Nanobody variants against a DUF982 domain-containing protein

The target is a DUF982 domain-containing protein from the Rhizobium/Agrobacterium group.

Target sequence: MSISWNIPVELQFPSSGRVSVSGPQEALDYLLAIWPTEDGELYMKCKAACMEALEGVTPVEEARTIFQSAAAEVGIGLGPNQVRPS

Starting nanobody, numbered sequentially along the chain: QVQLQESGGGLVQPGGSLRLSCAASGRISNVFLMSWFRQAPGKEREFVATAAFFTGRNFYADSVQGRFTVSRDNAKNTVYLQMNSLKPEDTAVYYCAIIVRVRLGEIPQYWGQGTQVTVSS

Co-folded model of the target and the binder:
Amino acid sequence: MSISWNIPVELQFPSSGRVSVSGPQEALDYLLAIWPTEDGELYMKCKAACMEALEGVTPVEEARTIFQSAAAEVGIGLGPNQVRPS
Amino acid sequence: QVQLQESGGGLVQPGGSLRLSCAASGRISNVFLMSWFRQAPGKEREFVATAAFFTGRNFYADSVQGRFTVSRDNAKNTVYLQMNSLKPEDTAVYYCAIIVRVRLGEIPQYWGQGTQVTVSS
């Protein structure tokens, strides 16, 4: 991969299951293809941040932080506050 | 400027197959998604399939899963839709769509003119 995050972001999509997203390029694939909403505030911010990271305008790890927030906005993130079912 | 040309549509009997093609030309630097949509008369345009560039994953509408296969040839900026086991419900105008990067901060979506697929006895 030409641009990657130090730690991938883990997501749980309702239809596609668990995926591991390694950077802003892969994030754009998911944001553009199967993201659960197209009108979230953080969704819009995240698309911009990922594109800016690909262009070298924004640090790649900043885009990662925004991507985690966009995932939380739609309830697919595997963040530190989530409780896994037993 | 980006132009899309669909081809491969036509009339086919139920159970038959067609292969659609869509070639993108013009000023293209990066093609993120190459997708197919369709619109039947009196209905809203609906998603059919997409081929993602970075992950290499393909996504399908439930109504076509297992019957249609999307693929892309990145060297030719061309996306294909292999349609098998066609049903009358698949009758529609099929549109190619691509999402490209043209400049900093812009990822516009471009649409083809459409190709008619008719599934009838």
């Amino acid at each position: 991969m030409s641009i990657s995050w130090n730690i991938p972001v883990e997501l749980q999509f309702p239809s596609s299951g668990r995926v591991s997203v390694s950077g802003p390029q892969e994030a754009l694939d998911y944001l553009l293809a199967i993201w659960p909403t197209e009108d979230g505030e953080l969704y819009m911010k995240c698309k911009a941040a990922c594109m800016e990271a690909l262009e070298g305008v924004t640090p790649v790890e900043e885009a990662r932080t925004i991507f985690q927030s966009a995932a939380a906005e739609v309830g697919i993130g595997l963040g530190p506050n989530q409780v896994r079912p037993s | 400027q980006v132009q899309l040309q669909e081809s491969g549509g036509g009339l086919v009997q139920p159970g038959g197959s067609l292969r659609l093609s869509c070639a993108a030309s013009g000023r293209i630097s990066n093609v993120f998604l190459m997708s197919w949509f369709r619109q039947a008369p009196g209905k809203e345009r609906e998603f059919v399939a997409t081929a993602a560039f970075f992950t290499g994953r393909n996504f399908y509408a439930d109504s076509v899963q297992g019957r249609f296969t999307v693929s892309r040839d990145n060297a030719k900026n061309t996306v294909y839709l292999q349609m098998n086991s066609l049903k009358p419900e698949d009758t529609a105008v099929y549109y190619c769509a691509i999402i490209v990067r043209v400049r900093l901060g812009e990822i516009p979506q471009y649409w083809g003119q459409g190709t008619q697929v008719t599934v009838s006895s």

All structures and binding outcomes here are computed predictions, and none comes from an assay.

The first design makes the CDR2 changes F54L, T55H and R57D, and is expected to reduce affinity relative to the starting nanobody, which remains the baseline. Originally, binder F54 and T55 hydrogen-bond to target D29, and binder R57 to target Y30. The variant cannot be placed reliably. An aspartate near the target's acidic E26 and D29 may be unfavorable, but the changes are not tested separately.

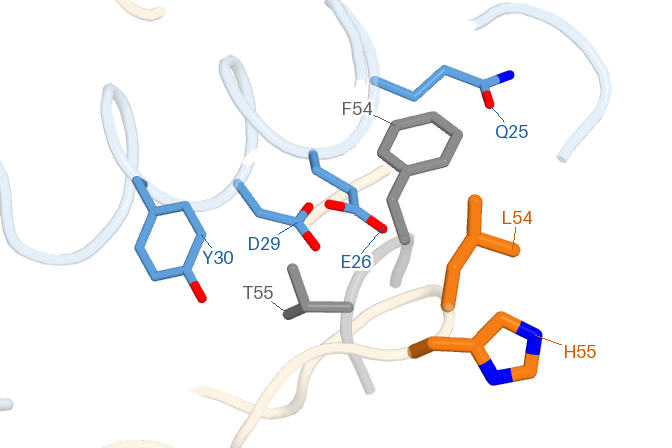
T55H and F54L overlaid on the baseline pose near target Q25, E26, D29 and Y30, with old side chains gray, new ones orange and target residues blue. Here and below, any dashes link polar atoms that lie close in one sampled model; a bond that most other predictions lack is treated as absent in the text.

Combining F54D with R101Y in CDR3 is expected to leave affinity about the same, so the baseline stays. Binder D54 hydrogen-bonds to target Q25 but sits near the like charge of target D29, which loses its backbone hydrogen bond with binder T55. Binder Y101 trades a salt bridge to target E55 for a hydrogen bond and adds contact with target M51. Gains and losses may cancel.

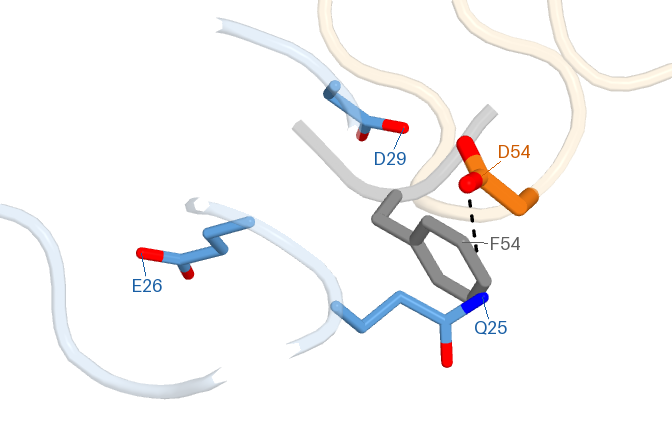
F54D with target Q25, E26 and D29.

The design carrying F32I in CDR1, V100I and R101Y is expected to enhance affinity and becomes the baseline. Binder I32 rests against target L32 as the phenylalanine did, and position 100 makes no lasting contact in either form. Binder Y101 again reaches target M51 while hydrogen-bonding to target E55. A ring with a hydroxyl plausibly suits this pairing of nonpolar and acidic residues, although its contribution is not isolated.

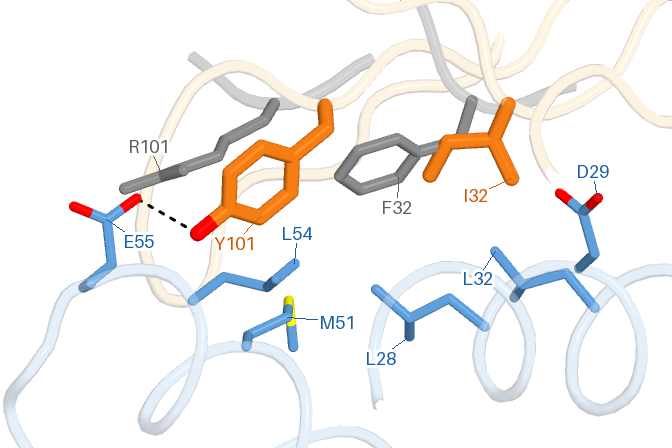
R101Y and F32I with target L28, L32, M51 and E55.

Together, A52V, R57Q and I99F are expected to reduce affinity sharply and are dropped. In the baseline, binder A52 lies against target D29, binder R57 against target Y30, and binder I99 grazes target L32. No dependable binding mode emerges. The larger side chains at 52 and 99 may crowd the target helix.

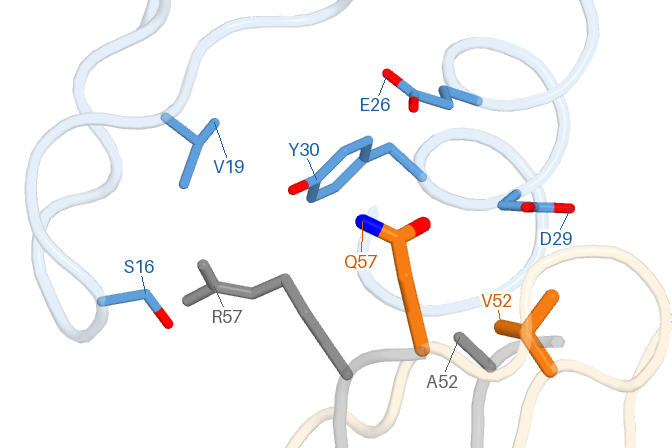
R57Q and A52V with target E26, D29 and Y30.

Pairing F54H with I107F in CDR3 is expected to enhance affinity, and both changes join the baseline. Where binder I107 touched only target L32, F107 spans target L28, L32, K47 and M51. The pose shifts: binder H54 keeps contact with target Q25, but the backbone hydrogen bonds from positions 54 and 55 to target D29 disappear. Broader nonpolar coverage by the ring is a likely benefit, though the histidine may also contribute.

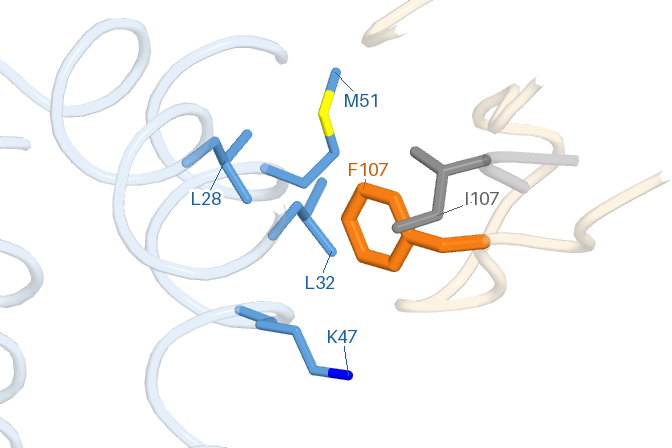
I107F with target L28, L32, K47 and M51.

A52Q with R57T is expected to reduce affinity greatly and is set aside. Baseline R57 now forms a salt bridge with target E26 and a hydrogen bond with target Y30, which a short threonine is unlikely to reproduce. Glutamine may also be too large where binder A52 meets target D29. The variant's placement is too uncertain to distinguish these explanations.

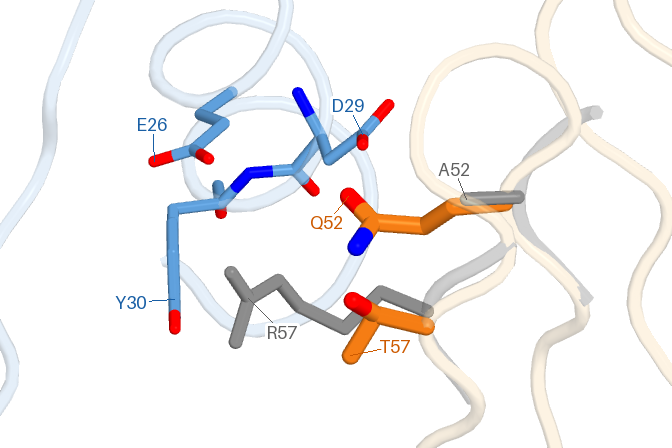
A52Q and R57T overlaid on the baseline pose near target E26, D29 and Y30.

For I32L, L33F and R57K, the prediction is a large reduction in affinity, and none is kept. In the baseline, both CDR1 residues touch target L32, and binder L33 also meets target A33. The variant has no trustworthy pose despite retaining nonpolar residues there and a positive charge at 57, which suggests that shape matters as well as chemical class.

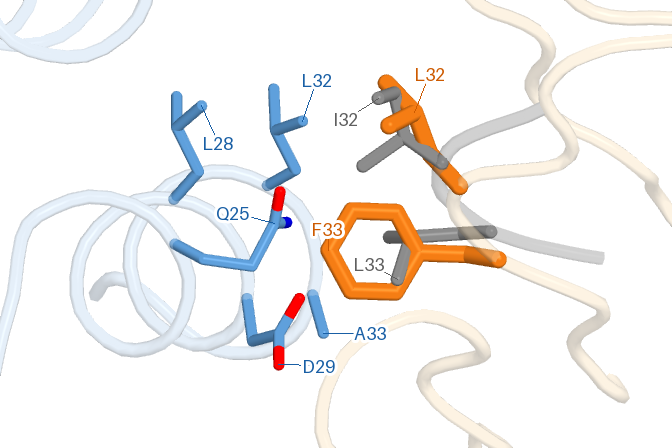
L33F and I32L with target L28, D29, L32 and A33.

The combination H54Y, F59Y and I99T is expected to reduce affinity markedly, leaving the baseline in place. Binder F59 in CDR2 covers target D29, Y30, A33 and I34, while binder I99 meets target L32. Adding hydroxyls at these largely nonpolar contacts may be costly, as may a larger ring beside target Q25, but the complex is not modelled with confidence.

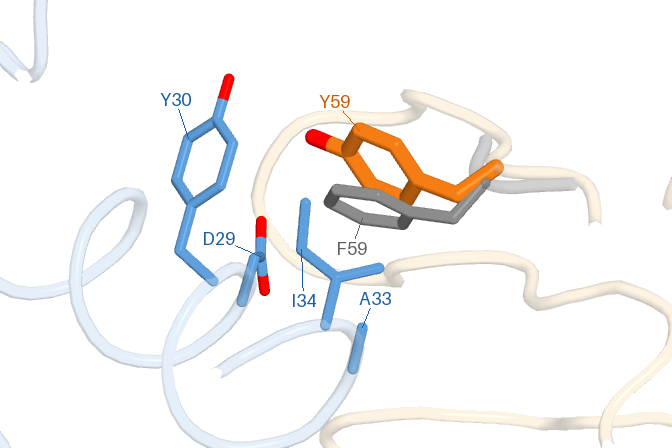
F59Y overlaid on the baseline pose near target D29, Y30, A33 and I34.

With I99V and Y101Q, affinity is expected to fall steeply, and the pair is discarded. Valine shortens the side chain facing target L32. Glutamine could still hydrogen-bond to target E55 but lacks the ring that lay against target M51. Lost nonpolar contact is a possible cause, with no reliable pose to confirm it.

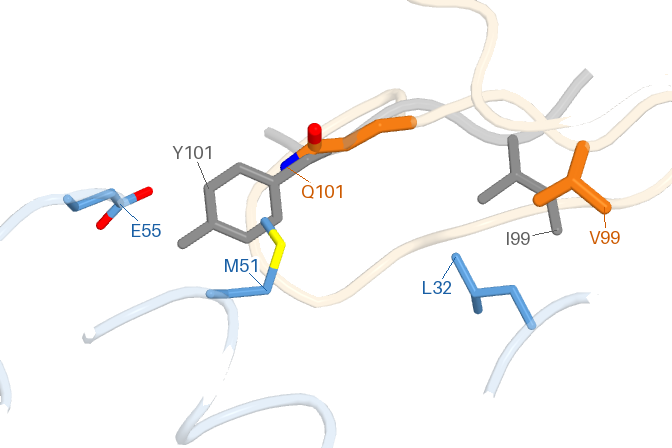
Y101Q and I99V with target L32, M51 and E55.

The CDR2 changes H54S, T55G and F59V are expected to reduce affinity substantially and are not adopted. Each shrinks a contact residue: glycine removes the side chain of binder T55, which hydrogen-bonds to target D29, and valine offers far less surface to target Y30, A33 and I34. The loop may retain too little contact, and no clear docking is predicted.

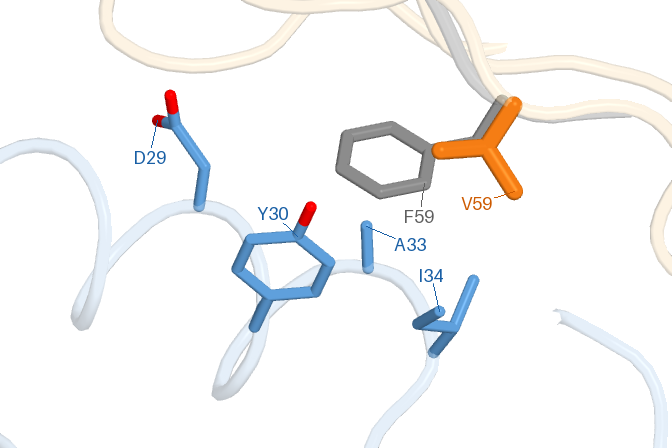
F59V overlaid on the baseline pose near target D29, Y30, A33 and I34.

H54I with Y101R is expected to reduce affinity strongly, so the baseline holds. The changes put an aliphatic group beside target Q25 and restore the original arginine in place of the tyrosine at target M51 and E55. The resulting pose is too uncertain to interpret.

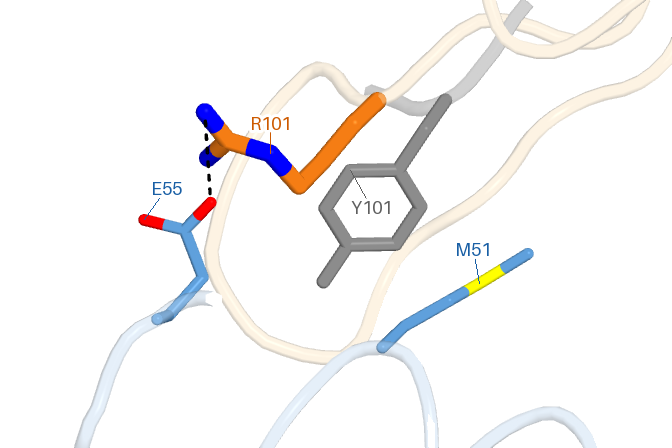
Y101R with target M51 and E55.

Adding E106G in CDR3 to H54I and Y101R gives a design also expected to reduce affinity strongly against the baseline, and it is not kept. Here binder I54 touches target Q25, binder R101 touches target M51 and forms a salt bridge with target E55, and position 106 stays out of contact. However, binder R57 no longer rests on target Y30, and binder F107 loses target K47. These losses may matter, but the contacts do not fully explain so large a drop.

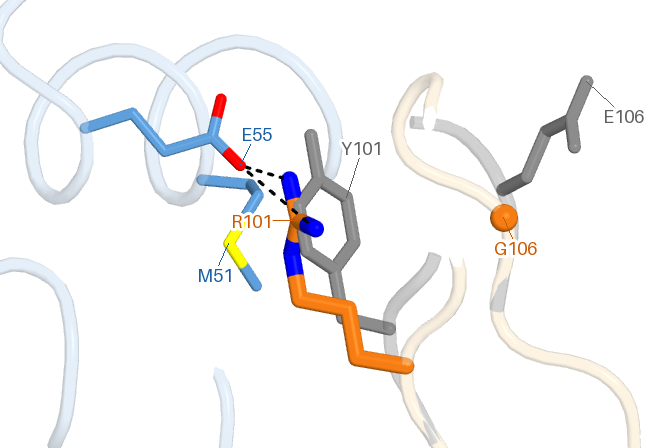
Y101R and E106G with target M51 and E55.

The single change L33Y is expected to reduce affinity severely and is dropped. The binder's leucine fits against target L32 and A33, whereas the tyrosine variant finds no convincing pose. An aromatic ring is probably too bulky here, consistent with the earlier design containing L33F.

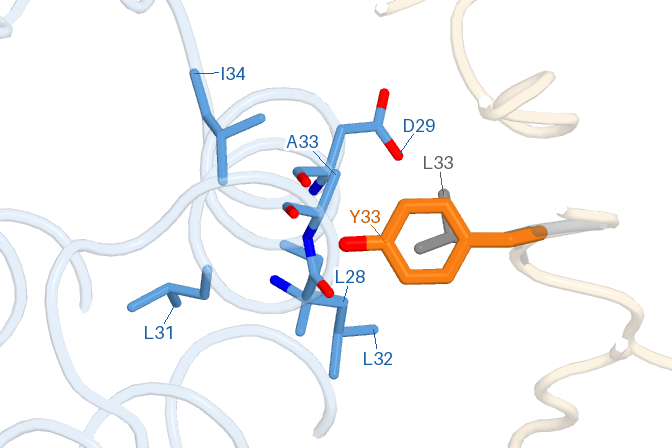
L33Y overlaid on the baseline pose near target D29, L32 and A33.

On its own, F59E is expected to cause a large reduction in affinity, and the phenylalanine stays. Glutamate removes the ring covering target Y30, A33 and I34 and brings a negative charge toward target D29. Lost packing and repulsion could both explain why no secure placement is found.

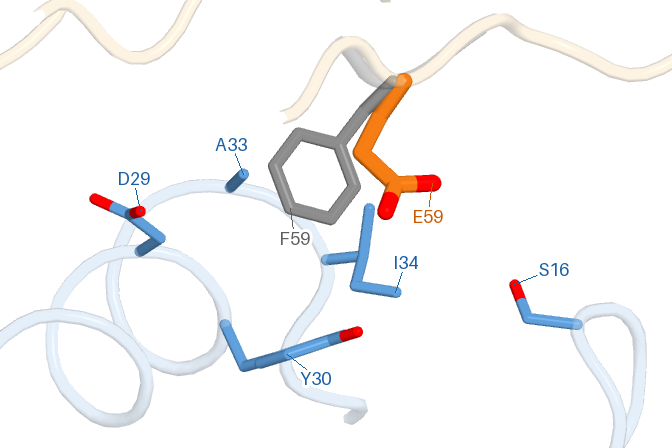
F59E overlaid on the baseline pose near target D29, Y30, A33 and I34.

N30G in CDR1, together with F107V, is expected to reduce affinity considerably, and neither is retained. Binder N30 only brushes target M51, whereas binder F107 fills the patch formed by target L28, L32, K47 and M51. The variant's pose is unresolved, but the smaller valine is the likelier cause.

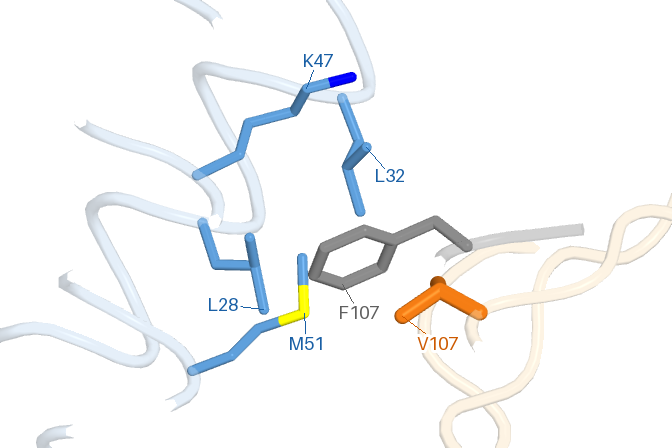
F107V with target L28, L32, K47 and M51.

A steep reduction in affinity is expected from F59L with I99V, so the baseline is unchanged. Both changes stay nonpolar but offer less surface, to target Y30, A33 and I34 at position 59 and to target L32 at position 99. No firm pose results, suggesting that hydrophobicity alone is insufficient at one or both sites.

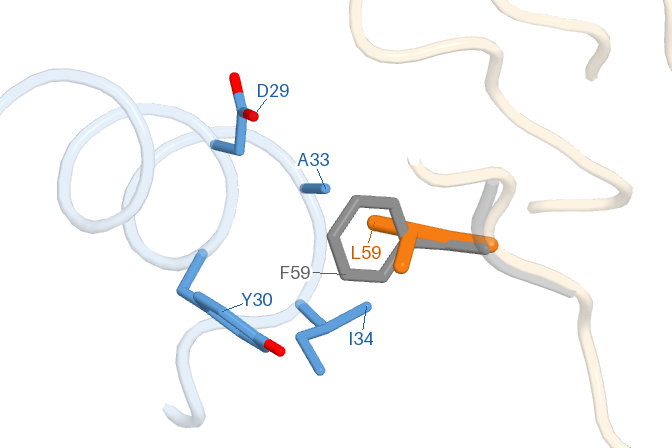
F59L overlaid on the baseline pose near target D29, Y30, A33 and I34.

The design with H54Q, Y101I and F107V is expected to reduce affinity sharply and is set aside. It alters the contact with target Q25, removes both CDR3 rings around target M51, and gives up the hydroxyl that bonds to target E55. Weaker CDR3 anchoring is plausible, though the binding mode is undetermined.

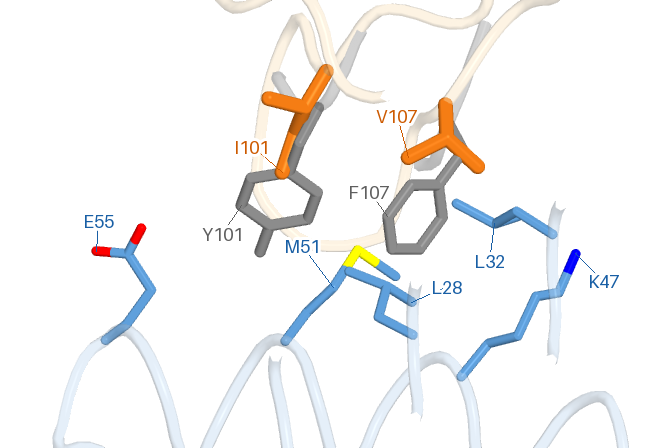
F107V and Y101I with target L28, L32, K47, M51 and E55.

R57L alone is expected to enhance affinity greatly and becomes the baseline. The binder gives up the salt bridge to target E26 and the hydrogen bond to target Y30, and leucine lies against both residues instead. Binder L33 also gains contact with target D29. A compact nonpolar side chain may fit the tyrosine ring and the glutamate's carbon chain better than a flexible charged one. The earlier replacements at 57 were all polar or charged and came with other changes.

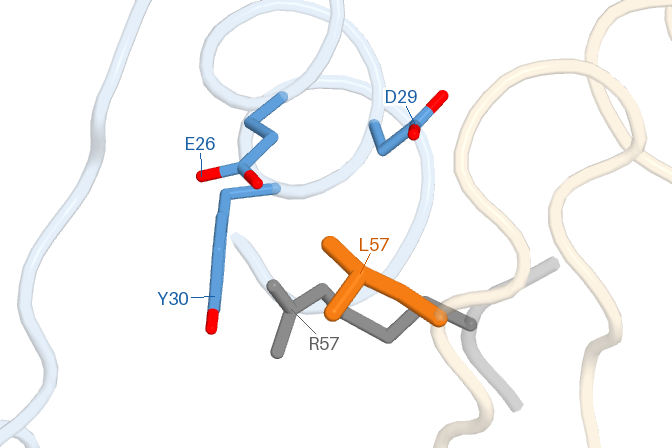
R57L with target E26, D29 and Y30.

N30G, F53W in CDR2 and L104G in CDR3 are together expected to leave affinity essentially unchanged and are not carried forward. Binder position 30 loses its marginal touch on target M51, and positions 53 and 104 make no persistent contact before or after. This tolerance points to F107V as the main liability in the earlier pairing with N30G.

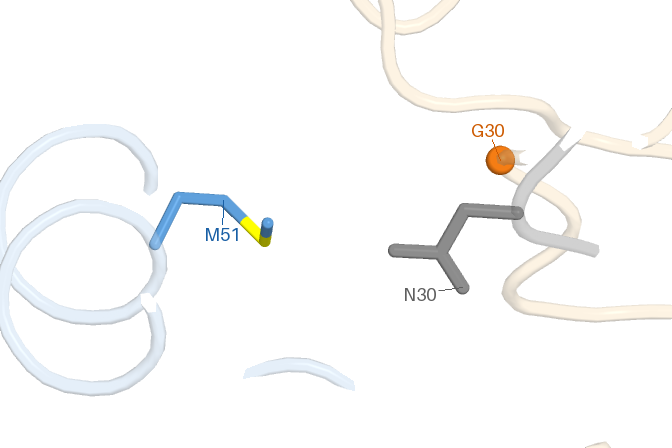
N30G with target M51.

The best design carries F32I, F54H, R57L, V100I, R101Y and I107F. It is expected to enhance affinity greatly over the starting nanobody, and its interface is predicted with moderate confidence.

Final sequence: QVQLQESGGGLVQPGGSLRLSCAASGRISNVILMSWFRQAPGKEREFVATAAFHTGLNFYADSVQGRFTVSRDNAKNTVYLQMNSLKPEDTAVYYCAIIIYVRLGEFPQYWGQGTQVTVSS

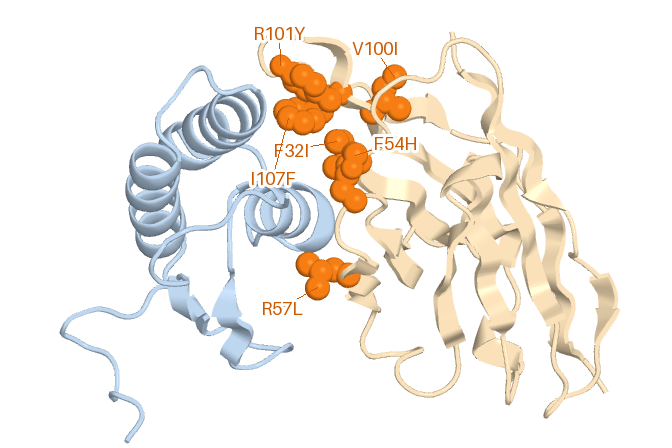
The final complex, with the target pale blue, the binder pale orange and side chains that differ from the start as orange spheres.

The predictions favor a binder that covers the target's helical surface with closely fitting, mostly nonpolar side chains. In CDR2, they favor leucine at 57 against target E26 and Y30, and phenylalanine at 59 over target Y30, A33 and I34. Around target L32, they favor aliphatic residues at binder 32, 33 and 99. In CDR3, they favor phenylalanine at 107 across target L28, L32, K47 and M51, and tyrosine at 101 bridging target M51 and E55. Binder A52 and T55 at target D29 and H54 at target Q25 complete the interface, although these positions, like 32, 99, 101 and 107, are varied only in combination.

The clearest changes to avoid are tyrosine at binder 33 and glutamate at 59. Designs that enlarge 52 or shrink 59, 99 or 107 also have lower predicted affinity, with less certain attribution. Salt bridges to target E26 and E55 appear dispensable, as the predictions favor well-fitted packing at both sites.